Student: The target is a heavy-metal-associated domain-containing protein from Aquimarina. The site is mostly loops, with parts of the neighbouring helices and strands.

Its sequence is: MKNVIRIIILLILFSCNHIKKEKRVLIQKKGDAVMVVNIPKAACKKCQRIIEEGLQNESGVQQSILDLHTKRLSVVYTPEETSSEILGTTIEKLAKQIPCK

The starting binder is an antibody Fv: VH: EVQLLESGGGLVQPGGSLRLSCAASGFTFSRSKMSWVRQAPGKGLEWVSSINGNGDYTYYADSVKGRFTISRDNSKNTLYLQMNSLRAEDTAVYYCARSIFIEDKGFIPFAVWGQGTTVTVSS VL: QAVLTQPASLSASPGASASLTCTLRSGINVGLRLIYWYQQKPGSPPQYLLRYNSDSLKQQGSGVPSRFSGSKDASANAGILLISGLQSEDEADYYCMILLKNRDVFGGGTKLTVL

Predicted structure:
Amino acid sequence: MKNVIRIIILLILFSCNHIKKEKRVLIQKKGDAVMVVNIPKAACKKCQRIIEEGLQNESGVQQSILDLHTKRLSVVYTPEETSSEILGTTIEKLAKQIPCK
Amino acid sequence: EVQLLESGGGLVQPGGSLRLSCAASGFTFSRSKMSWVRQAPGKGLEWVSSINGNGDYTYYADSVKGRFTISRDNSKNTLYLQMNSLRAEDTAVYYCARSIFIEDKGFIPFAVWGQGTTVTVSS
Amino acid sequence: QAVLTQPASLSASPGASASLTCTLRSGINVGLRLIYWYQQKPGSPPQYLLRYNSDSLKQQGSGVPSRFSGSKDASANAGILLISGLQSEDEADYYCMILLKNRDVFGGGTKLTVL
């Protein structure tokens, strides 16, 4: 029992450190704007999902990619529907909800 | 003054086609997201489709995807809705609507509405 | 299963207040959403009233009386349109709306009767 629990704890720790390279690329159409924000605490796919899915509900957001290796969030948006200031506020709110520390 | 005037509605049989137009004036049309919203008789509002100012992004309700095409001609200040493969449930008043972005205050969807044009799909 | 649920009807007396609810489907958190409200009188197109996310992030439509206001009930996962000091001209259909994954979703609407 005790050795099985120790092995399970070690396996959980190793799985958290195995993050695949980001393969998605930004697609910026004519008239789009792009902003880039650092999210230092974004360490796992759950954090990536919370931030990316939260931004999809903002008007004008066409694409968001949070790179878990670089901790950089890139957002492609239409300036007639939103701004970097509005998106920055939304990103701050979403970042408070992520479980990663 | 902002004005939106829809036209092109009428009576059509199931499987038929119609093209709606919305003539816009009183604002910079090419910088406004435009939408179609419909209302069946005695029913609530249903968003149908939207298109951004330069036309690069179009959006459709699932109920119309593949049958309806939104487009715009910014040189004529006109919004279009091409409706194909029409069904009885497409019977509604179709409204043209303008969304507004106010810097520092944000986005207001469907801020201004036209009077609507009626589409009836009946055998 | 509906994304937004509104009661079909509501009645209130002149001078009273009406609280119109817009309940979001489970899985959509009202706290993260701008809730937009529209009024439609018989025979007329809808008109924009206001939007509400928080007291610091709200906006009243041009010409909309201050007796119309927005709020949220987080425990019910709902947006609220409050109309105080009800007048006979407030008798109308009221729709809530949210922006969701590059689409716009209206509630079914509430018919407000002022008796």

How do they meet?

Tutor: Every structure and binding outcome here is computed, not measured. HC and LC mark the binder's heavy and light chains, each numbered sequentially rather than by an antibody scheme.

HC K33 forms a salt bridge with target E81, which HC F101 and HC F107 also rest against. CDR-H2 hydrogen-bonds to target K29, K30, D32, Q62 and E80. LC R33 holds target N57, and LC L99 lies against target S59. Each design is compared with the baseline, the best one so far.

Student: Does HC N52R give the target a stronger partner than the starting baseline?

Tutor: No, a far weaker one is predicted. HC N52, in CDR-H2, only grazes target T78, E80 and E81. Arginine might seem to suit those glutamates, but the variant has no reliable binding pose. There may be too little room for so long a side chain.

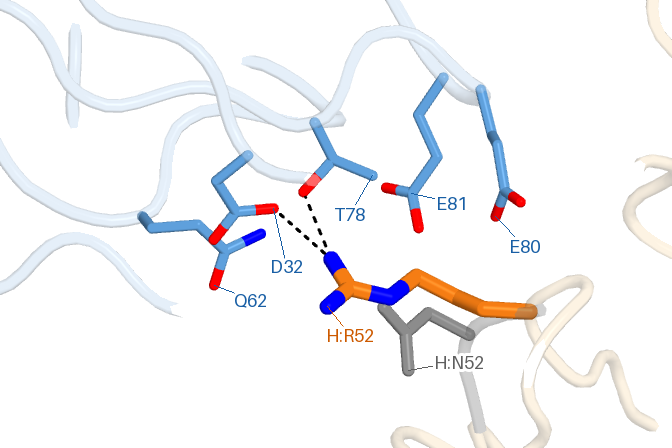
HC N52R is shown with the old side chain gray, the new one orange, and target D32, Q62, T78, E80 and E81 blue. Throughout, dashed lines are the polar contacts of just the one model drawn; only those that persist from model to model count as bonds in the text.

Student: Is HC G106V likely to harm binding?

Tutor: Yes, it is predicted to be very harmful. This CDR-H3 glycine just brushes target I86, and with valine the antibody cannot be placed with confidence. The loop may need glycine's small size or its unusual backbone freedom.

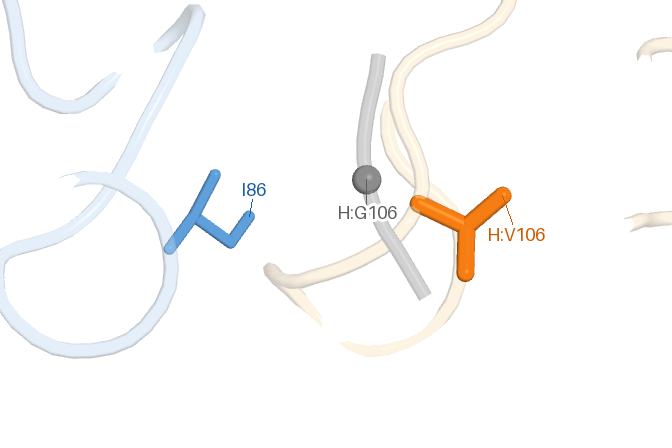
HC G106V is laid onto the earlier design's pose, beside target I86.

Student: How does LC K101N stack up against the baseline?

Tutor: Ahead of it in predicted binding, so it becomes the baseline. At this CDR-L3 position, both lysine and asparagine make only glancing contact with target Q56 and N57, so the contacts do not explain the gain.

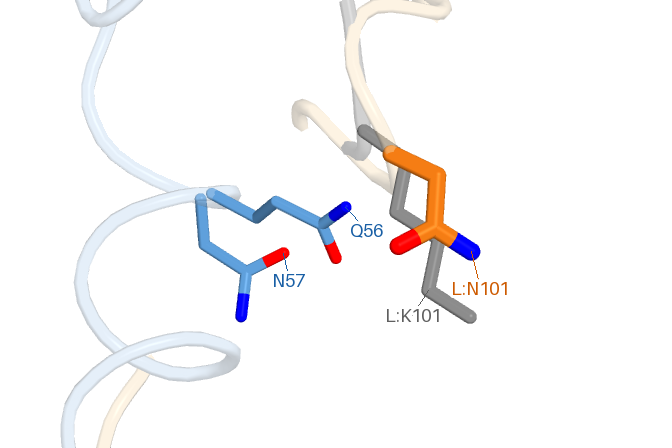
LC K101N is shown with target Q56 and N57.

Student: Does HC F101Y raise, lower or preserve binding?

Tutor: It lowers predicted binding. HC F101, in CDR-H3, nestles against target E80, E81, T82 and I86. Tyrosine keeps those contacts and adds a hydrogen bond to target S83. Perhaps fitting the hydroxyl in and stripping away its water costs more than the bond returns.

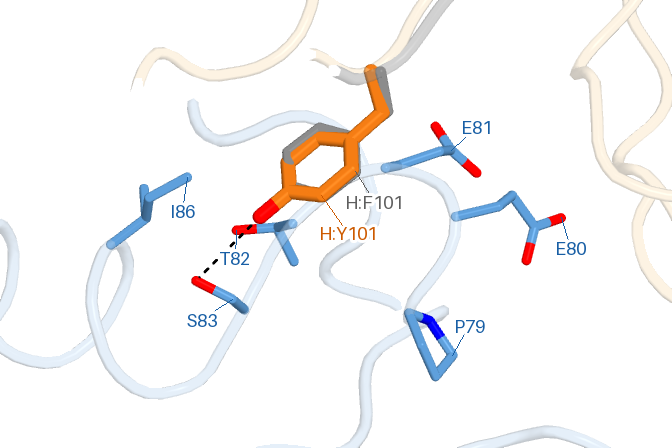
HC F101Y is shown with target P79, E80, E81, T82, S83 and I86.

Student: Does LC R33K tend to improve or spoil binding?

Tutor: It tends to spoil it in the predictions. The CDR-L1 arginine lies against target N57 and hydrogen-bonds to it, whereas lysine scarcely reaches it. LC N101 gains a backbone hydrogen bond to target N57, but that apparently does not make up for losing arginine's broad, flat end.

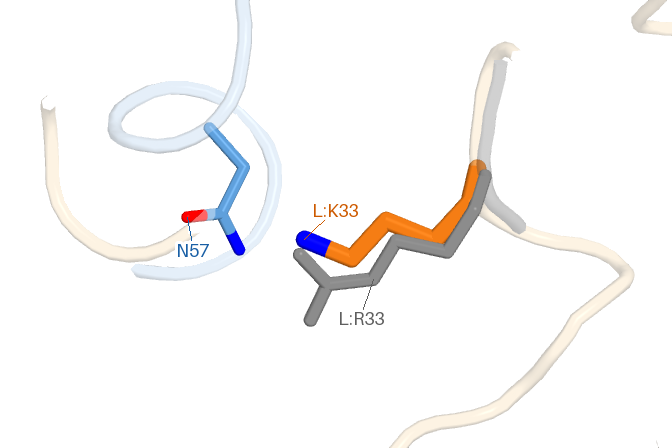
LC R33K is shown beside target N57.

Student: Does HC D56T give the target a stronger partner than the baseline?

Tutor: Yes, a stronger one is predicted, and the mutation is kept. Both residues at this CDR-H2 position rest on target K29 and make a backbone hydrogen bond to it, so the contacts offer no clear cause. Aspartate forms no salt bridge with that lysine, and a neutral side chain may be cheaper to bring into the interface.

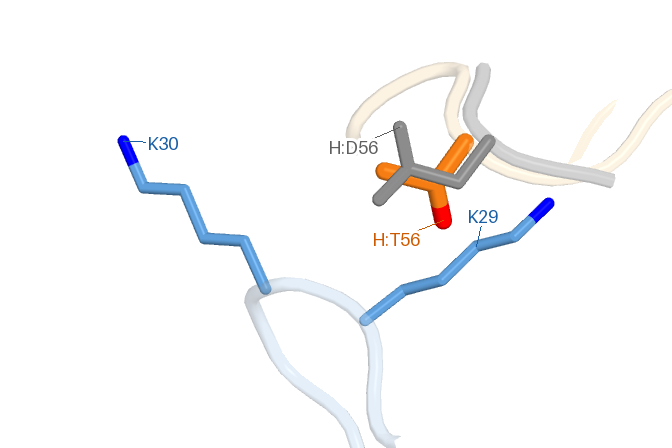
HC D56T is shown with target K29 and K30.

Student: Is LC N101I likely to be harmful?

Tutor: Yes, it is expected to weaken binding. Asparagine only skims target Q56 and N57, while isoleucine presses against Q56, so more contact is not necessarily better. Since asparagine also outranks lysine, this position seems to prefer a small, neutral, polar residue beside the target's two amides.

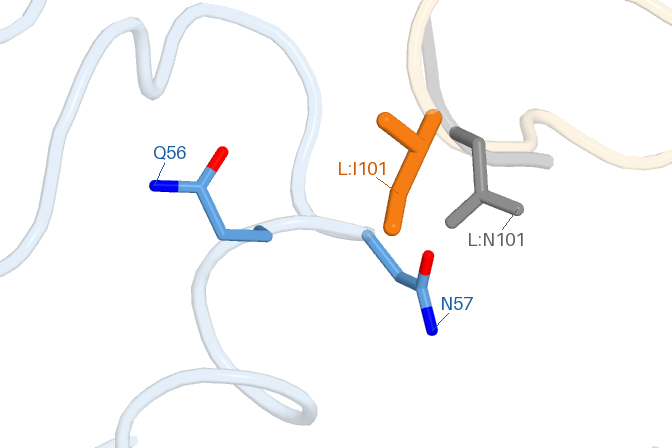
LC N101I is shown with target Q56 and N57.

Student: How does HC Y59R compare with the baseline?

Tutor: It falls behind in computed binding. Tyrosine and arginine both hydrogen-bond from CDR-H2 to target Q62, leaving the loss unexplained by contacts. A rigid, neutral ring may present that bond at less cost than a flexible, charged chain.

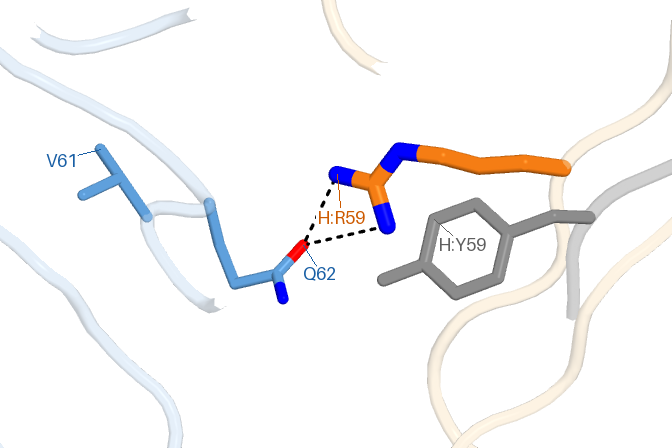
HC Y59R is shown with target V61 and Q62.

Student: Does HC N52L raise, lower or preserve binding?

Tutor: It sharply lowers predicted binding. Asparagine lightly touches target T78 and E80, while leucine sits firmly against both and E81. LC N101 gains a backbone hydrogen bond to target N57, but two bonds disappear: HC N54 to the backbone of target K30, and the HC T56 backbone to target K29. Extra bulk probably displaces CDR-H2, which would fit the arginine result too.

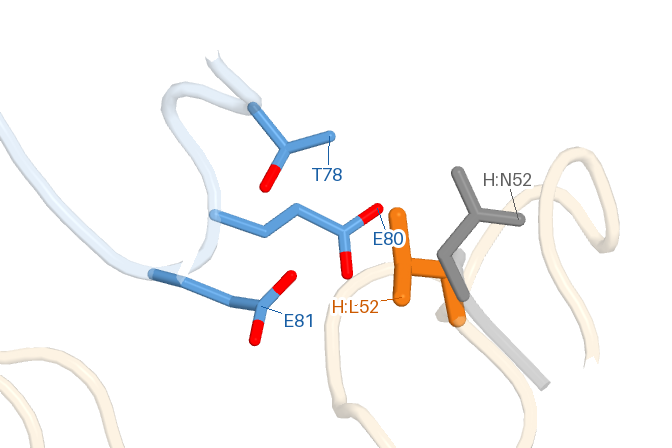
HC N52L is shown with target T78, E80 and E81.

Student: Does HC K33N/Y57N tend to improve or spoil binding?

Tutor: It is predicted to spoil it badly, leaving no dependable pose. In the baseline, HC K33 in CDR-H1 pairs with the charge of target E81. HC Y57 in CDR-H2 lies against target K29, D32, Q62 and T78 and hydrogen-bonds to D32. Asparagine supplies neither the charge nor the broad ring, though the loss cannot be assigned to either mutation alone.

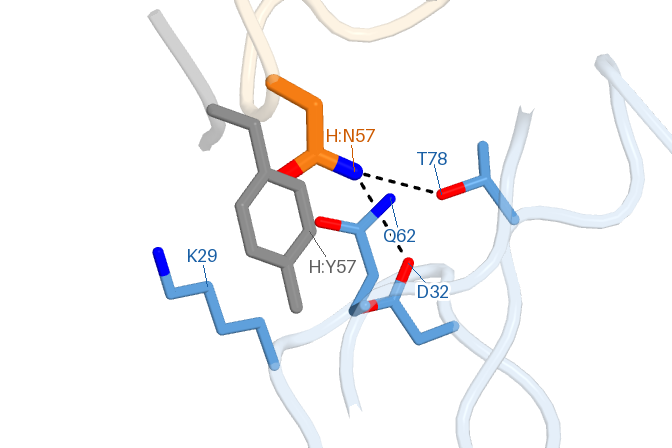
HC Y57N is shown with target K29, D32, Q62 and T78.

Student: Does LC N102K make a stronger partner for the target?

Tutor: Yes, it is modelled as stronger and joins the baseline. This CDR-L3 asparagine hardly meets target Q56 and V61, whereas lysine lies along target Q62 and hydrogen-bonds to its backbone. LC L99 also gains contact with target N57 and E58, and LC N101 gains a backbone hydrogen bond to target N57. Lysine's reach may help seat the whole loop.

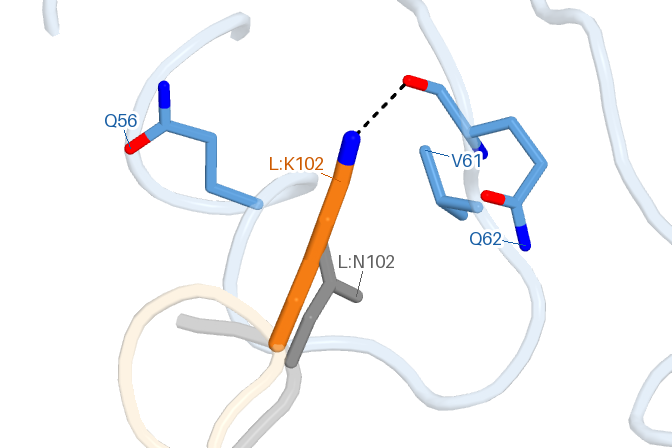
LC N102K is shown with target Q56, V61 and Q62.

Student: Is HC N54D/LC R33H likely to harm binding?

Tutor: Yes, harm is predicted. HC N54, in CDR-H2, hydrogen-bonds to the backbone of target K30, while aspartate, lacking the amide donor, only grazes that residue. LC H33 stays against target N57 but loses arginine's hydrogen bond. Either loss could matter, and this design does not separate them.

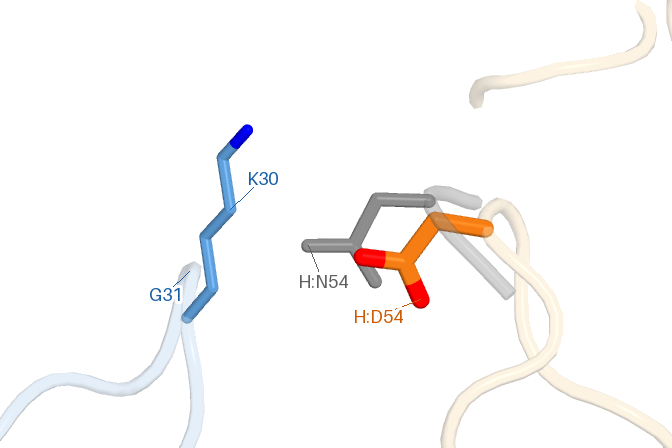
HC N54D is shown with target K30 and G31.

Student: How does LC R33F/L34N stack up against the baseline?

Tutor: Ahead of it in predicted binding, and both mutations carry forward. LC F33 rests on target N57 without arginine's hydrogen bond. Next door in CDR-L1, LC L34 has no consistent target contact, while asparagine brushes target E58. LC N53, in CDR-L2, also gains a hydrogen bond to target K93. The light chain may settle more favorably, but neither mutation can take the credit alone.

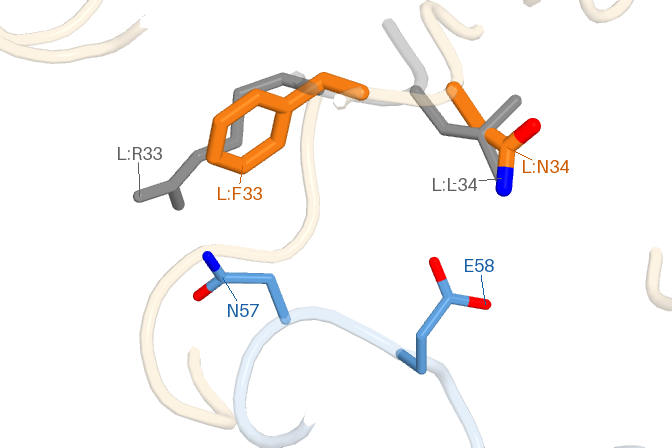
LC R33F/L34N is shown with target N57 and E58.

Student: Does HC T56S raise, lower or preserve binding?

Tutor: It roughly preserves predicted binding, so threonine stays. Serine keeps both the contact with target K29 and the backbone hydrogen bond, suggesting that threonine's extra methyl group adds little.

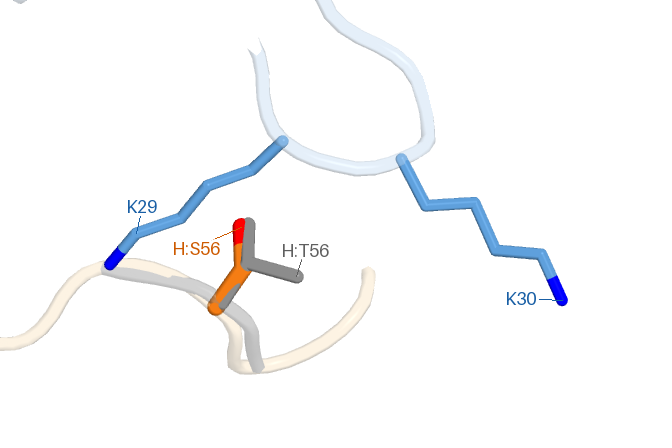
HC T56S is shown with target K29 and K30.

Student: Does HC N54I tend to improve or spoil binding?

Tutor: It seems to do neither in the predictions, and asparagine stays. Isoleucine gives up the hydrogen bond to the backbone of target K30 and leans against that residue instead. The new packing may offset the lost bond.

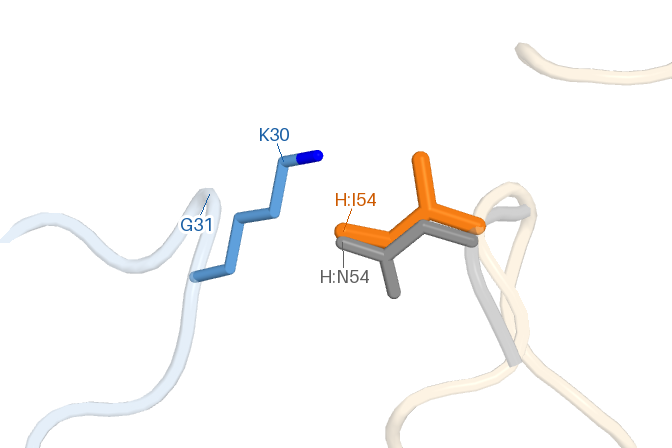
HC N54I is shown with target K30 and G31.

Student: Which design is best overall?

Tutor: The one carrying HC D56T and LC R33F/L34N/K101N/N102K. It ranks far above the start in predicted binding, with a confidently modelled interface.

Its sequence is: VH: EVQLLESGGGLVQPGGSLRLSCAASGFTFSRSKMSWVRQAPGKGLEWVSSINGNGTYTYYADSVKGRFTISRDNSKNTLYLQMNSLRAEDTAVYYCARSIFIEDKGFIPFAVWGQGTTVTVSS VL: QAVLTQPASLSASPGASASLTCTLRSGINVGLFNIYWYQQKPGSPPQYLLRYNSDSLKQQGSGVPSRFSGSKDASANAGILLISGLQSEDEADYYCMILLNKRDVFGGGTKLTVL

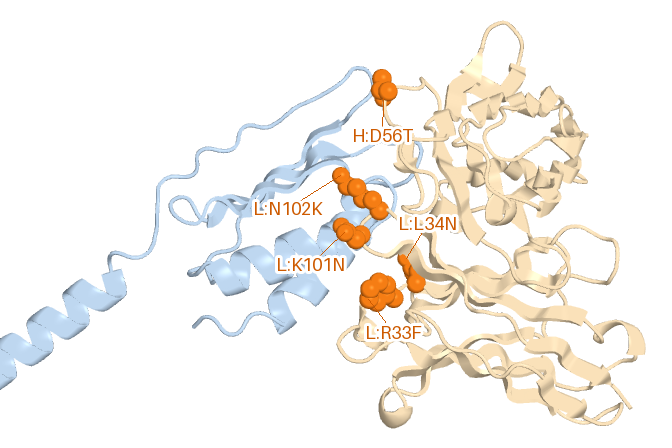
The whole final complex shows the target in pale blue and the binder in pale orange, with side chains that differ from the start as orange spheres.

Student: What does this target want from a binder?

Tutor: The predictions favor a positive charge at HC K33 facing target E81, with the nonpolar rings of HC F101 and HC F107 around the same glutamate. They favor keeping HC Y57, which spans target K29, D32, Q62 and T78, and HC Y59, which bonds to Q62. Support for HC K33 and HC Y57 comes from a paired mutation, and for HC F107 from contacts alone. Along target K29 and K30, HC position 56 suits a small, neutral threonine or serine, while HC position 54 accepts asparagine or isoleucine.

On the light chain, they favor hydrophobic LC L99 against target N57 to S59, small, polar LC N101, and long LC K102 reaching the backbone of target Q62. LC F33 and LC N34 are favored as a pair near target N57 and E58.

They argue most strongly against adding bulk at HC N52 or HC G106, however little those residues touch the target, and against replacing HC K33 and HC Y57 together with asparagine. They also disfavor HC F101Y, HC Y59R, LC R33K, LC N101I and the HC N54D/LC R33H pair, even though some of these add a contact or a hydrogen bond.